Refining a minibinder against a pentatricopeptide repeat protein

The starting design is a 94-residue minibinder that lays two helices and their connecting loop across a largely helical target, a pentatricopeptide repeat-containing protein from Rotaria magnacalcarata. Every structure and binding outcome here is computed, not measured.

Target sequence: MPTKVLDLYDKMEIEPNAATLSILFSASAQIRNDRAKTIGKRLLGKMINYDQKNIAVFNSAIHMLMRFLDVKGAEDVFDLIKEKDIYSYGAMIKGYNDNGKYEKALNLYENMNVKPDAIIYELIFNSCAQLSNNRAKIIEQLRYFPREFQ

Starting binder: SKKIKKEIKQVITLTYLLLIIMEKGGFVYIVKGPTKLLLEDLKKLRKKTKSKRAKELIKRLSKEIKKAFKQYAKNGPNFEKEEIIEILEELEKI

Modelled complex:
Amino acid sequence: MPTKVLDLYDKMEIEPNAATLSILFSASAQIRNDRAKTIGKRLLGKMINYDQKNIAVFNSAIHMLMRFLDVKGAEDVFDLIKEKDIYSYGAMIKGYNDNGKYEKALNLYENMNVKPDAIIYELIFNSCAQLSNNRAKIIEQLRYFPREFQ
Amino acid sequence: SKKIKKEIKQVITLTYLLLIIMEKGGFVYIVKGPTKLLLEDLKKLRKKTKSKRAKELIKRLSKEIKKAFKQYAKNGPNFEKEEIIEILEELEKI
Repeated sequence: MPTKVLDLYDKMEIEPNAATLSILFSASAQIRNDRAKTIGKRLLGKMINYDQKNIAVFNSAIHMLMRFLDVKGAEDVFDLIKEKDIYSYGAMIKGYNDNGKYEKALNLYENMNVKPDAIIYELIFNSCAQLSNNRAKIIEQLRYFPREFQ
Repeated sequence: SKKIKKEIKQVITLTYLLLIIMEKGGFVYIVKGPTKLLLEDLKKLRKKTKSKRAKELIKRLSKEIKKAFKQYAKNGPNFEKEEIIEILEELEKI
């Protein structure tokens, strides 16, 4: 099944458009083998020539790169987007969480210039849960010492 | 015409890929954009296509993709795909 997806790409006789790139980035992210990484990285070269109004292409590339454990590459693509939308932030925050970069996920959330929805809050609650296990232990230790240090 | 047949094959392929991504439980934020782009391509292709049968199939495909995405966004991979597959098989015959 995953190999057939890449075979379908190889059989396409028309130059990839925005729908093609975005769908192929998402498919490559699902497959994640060496062939998918090669095809996905080649498609990134084609993406650079796309107008900012095709933001879904960039968001799909971010998702693919995060699935490939390429956090820096995803950050570079994110920085290319002039006017990020909620899906741009969602792809980054989910990608940070998937790569264990919970502090970066929270920092990005705090600097969002669009209104979060329920999906963003779910992602951030997961980030907080991962960090709060460590932060909650530190905070609880401080709470149990107040009289000694007053 | 020959170019239109190639564009029809492309949207068939992209629709199958989109269904696979949705069945695998892809992140809804990452599926929404590609779905919208595919629907825009289908709209343009319907206008270019002269066959009444192809125009009707593309119109039905767009409607069923929208329906499948709404089900996917609400319920995850539990969405109806049989009508989409039937339409794609008919388009392959054109």

On the binder's first helix, Leu14, Leu17 and Ile21 follow a nonpolar strip that includes target Val5, Ala19, Ile23 and Ala27. Binder Phe27, in the loop, and Tyr29, early in the second helix, meet around target Gly90 and Ile119. That helix then runs back toward target Asn17.

Round one changes binder Ile30 to Asn and Pro34 to Tyr, and computed binding drops sharply. Ile30 originally rests on target His63, and Pro34 on target Ser22 and Ile23. The variant cannot be placed reliably, so crowding by the tyrosine is only a guess. The starting design remains the baseline.

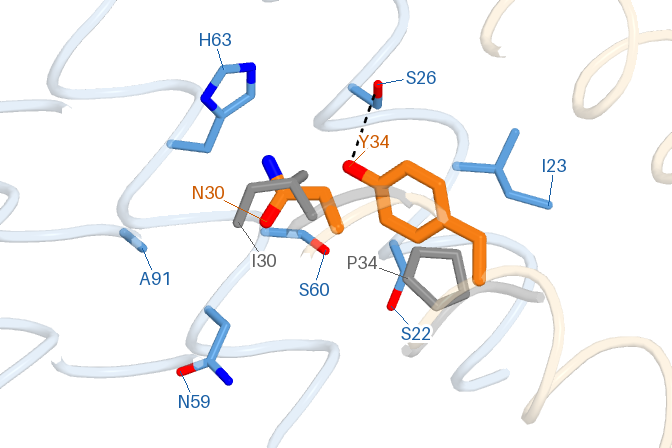
Ile30 to Asn and Pro34 to Tyr near target Ser22, Ile23 and His63, with old side chains gray, new ones orange and target residues blue. In every panel, a dashed line is a polar contact in that particular model; only those that persist from model to model count as bonds in the text.

Round two tries Leu14 to Phe with Tyr29 to Phe, and comes out far behind in the prediction. Again there is no trustworthy complex to inspect. Phenylalanine may fit poorly where leucine meets target Ala19, Thr20 and Ile23, and it lacks the hydroxyl that Tyr29 can offer target Asp117.

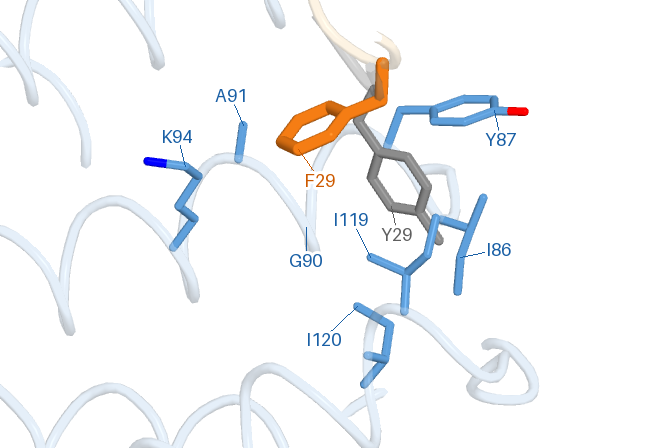
Tyr29 to Phe among target Ile86, Tyr87, Gly90 and Ile119.

In round three, Gln10 to Arg increases predicted affinity. Like glutamine, this first-helix arginine touches target Met12 and Ile14 and hydrogen-bonds to target Thr20. It adds hydrogen bonds to target Asn17 and the backbone of target Glu15, so its longer reach and extra donors probably suit that loop. Arg10 joins the baseline.

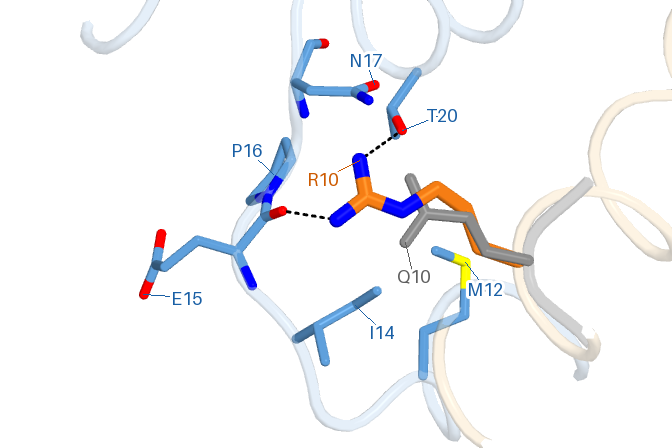
Gln10 to Arg beside target Glu15, Asn17 and Thr20.

Round four, Leu14 to Met with Leu17 to Arg, is expected to hurt badly. Met14 loses target Ala19, while Arg17 trades target Ile23 for Leu24 and bonds to the backbone of target Val5. Putting a charge in this greasy strip is a likely cost, though the methionine may share the blame.

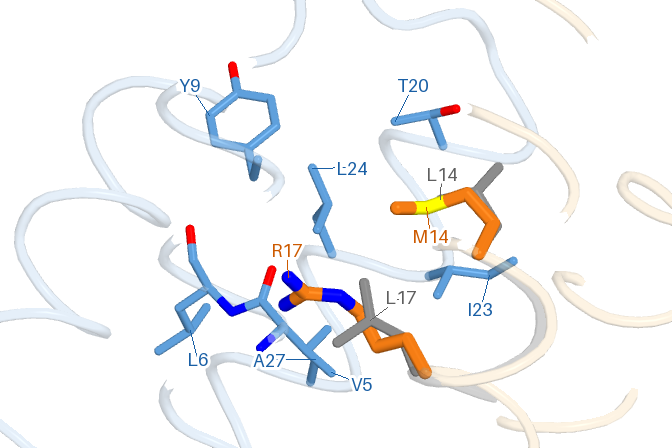
Leu14 to Met and Leu17 to Arg near target Val5, Thr20, Ile23 and Leu24.

Round five pairs Arg10 to Trp with Asp41 to Gly, and predicted affinity decreases. Tryptophan reaches target Val5 and Tyr9 and keeps the bond to target Thr20, but gives up those to target Glu15 and Asn17. Gly41, on the second helix, also lets go of target Asn17. The added nonpolar contact apparently cannot compensate.

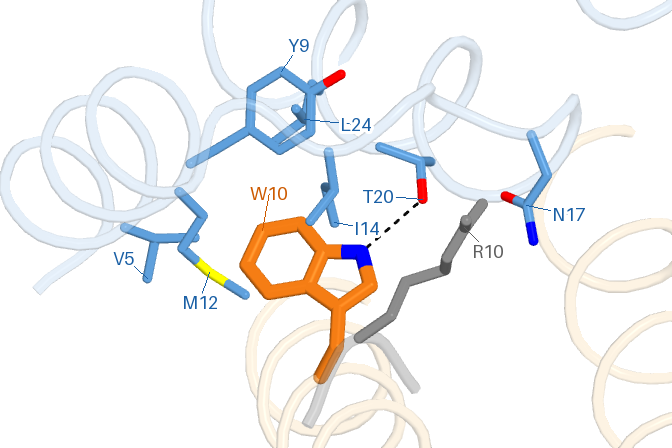
Arg10 to Trp among target Val5, Tyr9, Met12 and Thr20.

In round six, Ile21 to Ser and Phe27 to Tyr leave computed binding about level. Serine loses target Ala27 but hydrogen-bonds to target Ser26, and tyrosine stays on target Gly90 and Lys94 while leaving Ile119. Gains and losses may cancel, and neither change is kept.

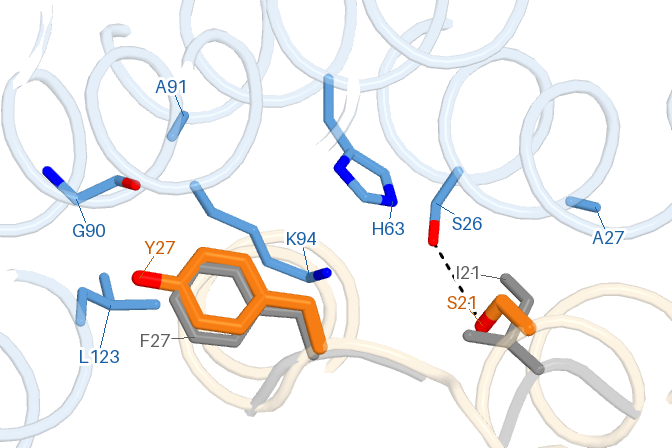
Ile21 to Ser and Phe27 to Tyr near target Ser26, Ala27, Gly90 and Lys94.

Round seven, Glu7 to Asp, makes little difference to predicted affinity. The glutamate only grazes target Ile14 and the shorter aspartate makes no lasting contact, suggesting a peripheral position. Binder Arg10 also loses its bond to target Asn17, at no evident cost. The baseline keeps Glu7.

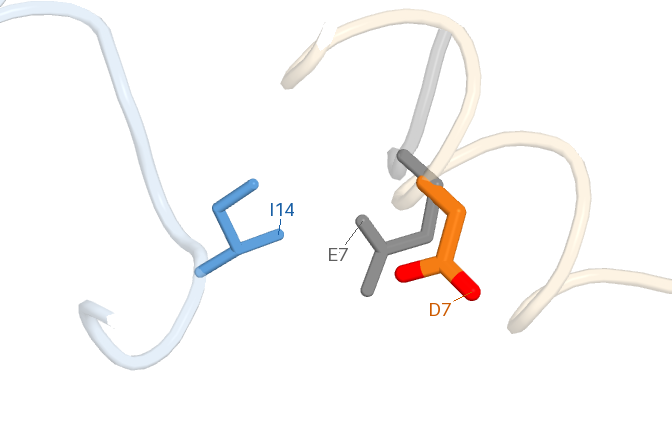
Glu7 to Asp beside target Ile14.

With Arg10 to Ser in round eight, the design is expected to be a weaker binder. Serine merely brushes target Met12, and the hydrogen bonds to target Glu15, Asn17 and Thr20 vanish. This isolated change argues that the position needs length as well as polarity.

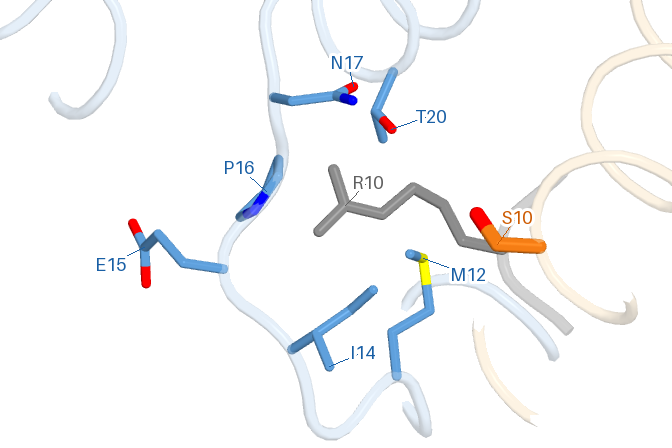
Arg10 to Ser near target Met12, Glu15, Asn17 and Thr20.

Round nine combines Lys6 to Thr with Gly33 to Gln, and computed binding goes up. Threonine lies against target Ile14, as lysine does. Gly33 hardly reaches target Ala56, whereas glutamine settles against target Ala56 and Tyr87 and hydrogen-bonds to target Asn59 and Asp85. Filling that space beside the second helix is the likelier explanation, although neither change is tested alone. Both enter the baseline.

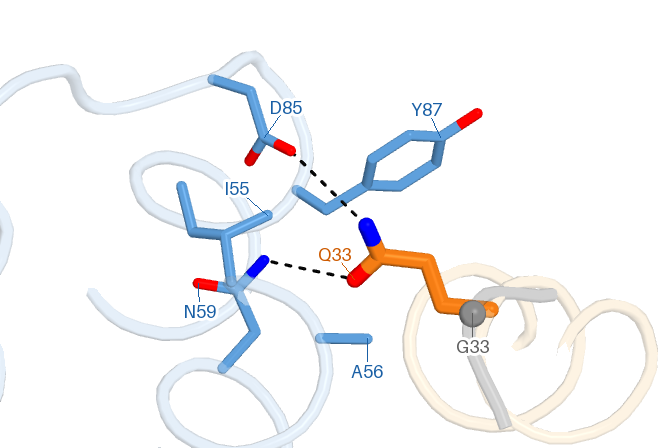
Gly33 to Gln among target Ala56, Asn59, Asp85 and Tyr87.

In round ten, Ile21 to Arg and Tyr29 to Phe decrease predicted affinity steeply. Arg21 bonds to target Ser26 but leaves target Ala27. Phe29 preserves most of the ring's packing, yet loses target Ile120 and the hydrogen bond to target Asp117. As in round two, the missing hydroxyl is a suspect, but a second change clouds the case.

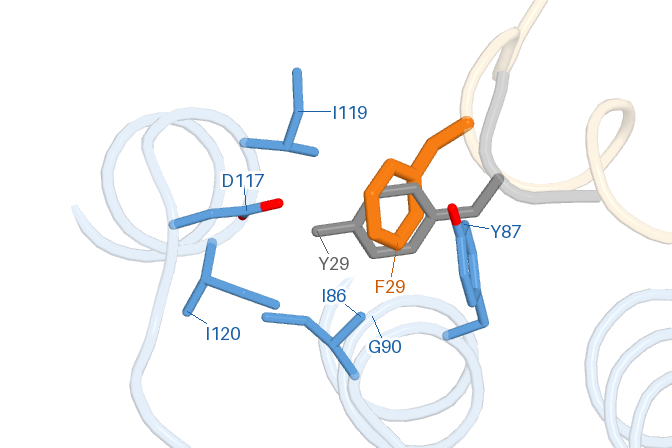
Tyr29 to Phe near target Tyr87, Asp117, Ile119 and Ile120.

Round eleven makes Phe27 to Asp and Tyr29 to Gly, giving what is expected to be a much weaker binder. In the baseline, Phe27 spans target His63, Gly90, Lys94, Ile119 and Leu123. Aspartate retains only the lysine, and glycine holds none of Tyr29's partners. Removing both rings probably leaves this patch largely uncovered.

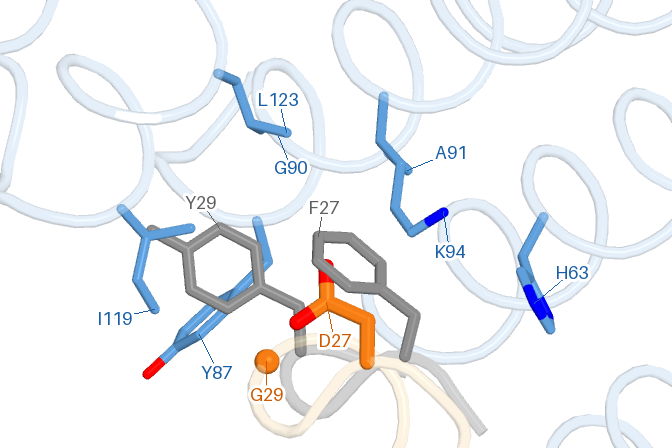
Phe27 to Asp and Tyr29 to Gly near target Tyr87, Gly90, Lys94 and Ile119.

Round twelve, Ile21 to Gln with Asp41 to Ile, falls far behind in the prediction. Gln21 keeps target Ser26 but loses target Ala27 and Gln30, and Ile41 replaces the hydrogen bond to target Asn17 with a glancing touch. Since serine at 21 appears tolerable in round six, losing Asp41 may matter more, but the pair cannot settle that.

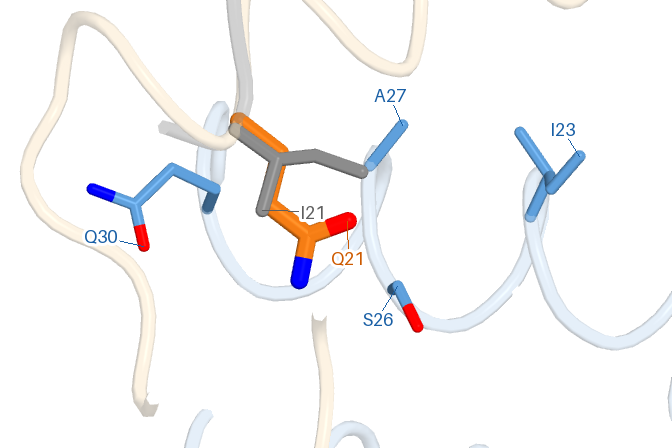
Ile21 to Gln beside target Ser26, Ala27 and Gln30.

In round thirteen, Leu17 to Gln and Ile30 to Val send computed binding down. Glutamine brings a polar amide into the nonpolar strip and loses target Leu24. The smaller valine keeps target His63 but no longer reaches target Asn59 or Ser60. Looser packing at either site could be responsible.

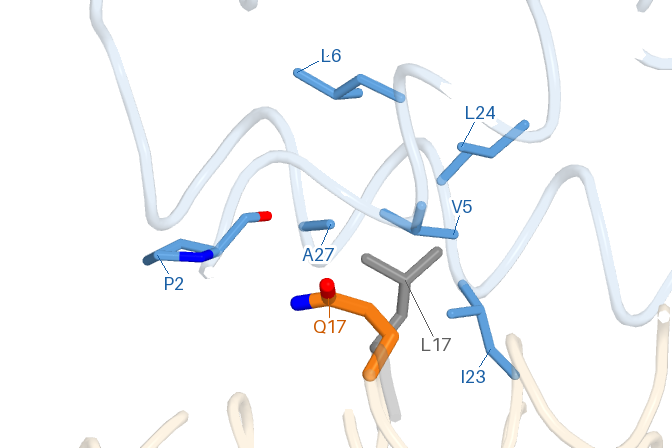
Leu17 to Gln among target Val5, Ile23, Leu24 and Ala27.

Round fourteen introduces Thr13 to Leu and Pro34 to Asp, and comes out ahead in the prediction. Where threonine touches only target Tyr9, leucine also covers target Val5 and Met12. Asp34 stays against target Ile23 and accepts hydrogen bonds from target Ser22 and Ser26, which proline's ring cannot do. Either gain could outweigh the lost bonds from binder Ile30 to target Ser26 and binder Gln33 to target Asp85. Both changes are carried forward.

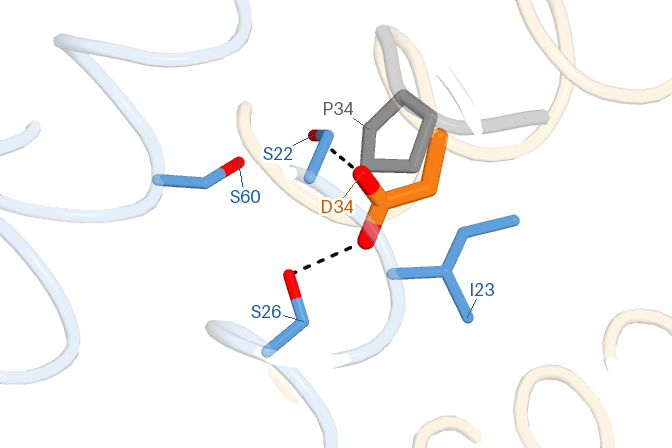
Pro34 to Asp beside target Ser22, Ile23 and Ser26.

Round fifteen, Leu14 to Phe with Gly25 to Trp, is expected to hurt greatly. Phe14 loses target Thr20, and binder Arg10 loses its bond to that same residue, suggesting that the ring disturbs the local fit. Trp25 finds no stable partner where glycine skims target Gln30, and the binder's loop may need glycine's flexibility. Neither change is kept.

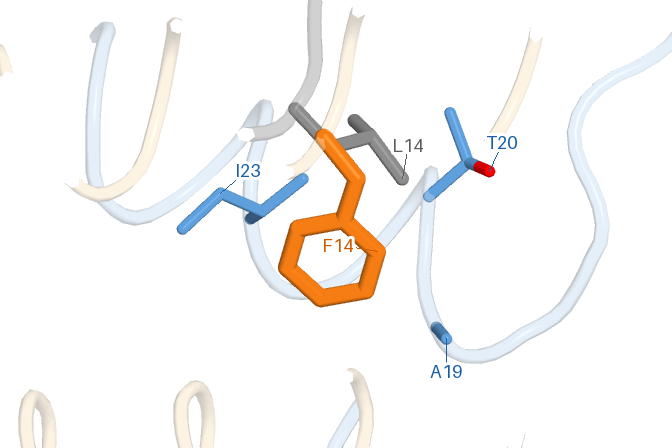
Leu14 to Phe near target Ala19, Thr20 and Ile23.

The best design is therefore that of round fourteen, carrying Lys6 to Thr, Gln10 to Arg, Thr13 to Leu, Gly33 to Gln and Pro34 to Asp. Its interface is confidently modelled, and it comes out far ahead of the start in the prediction.

Final binder: SKKIKTEIKRVILLTYLLLIIMEKGGFVYIVKQDTKLLLEDLKKLRKKTKSKRAKELIKRLSKEIKKAFKQYAKNGPNFEKEEIIEILEELEKI

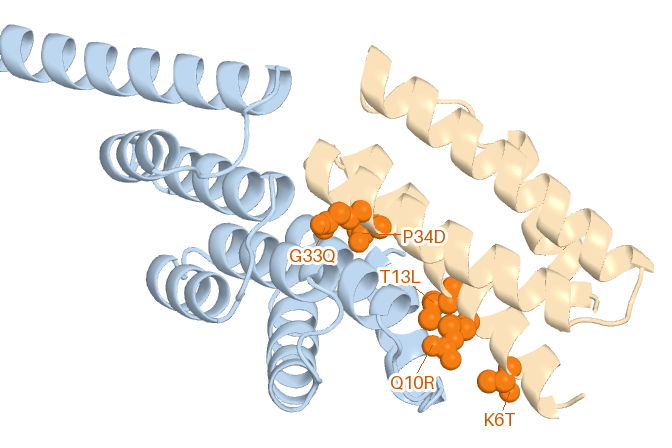
The whole final complex, with the target pale blue, the binder pale orange and side chains that differ from the start as orange spheres.

Against this target, the predictions favor leucines at binder positions 13, 14 and 17 along the strip around target Val5 and Ile23, aromatic rings at 27 and 29 around target Gly90, and isoleucine at 30. They also favor polar side chains that reach specific partners: Arg10 to target Glu15, Asn17 and Thr20, Tyr29 to target Asp117, Gln33 to target Asn59, Asp34 to target Ser22 and Ser26, and Asp41 to target Asn17. Only Arg10 is supported by isolated changes, and the rest are inferred from pairs. With that caution, the predictions argue against a short side chain at binder position 10, bulky rings at 14, 25 or 34, charged or polar groups at 17, and giving up the Tyr29 hydroxyl or the Asp41 carboxylate.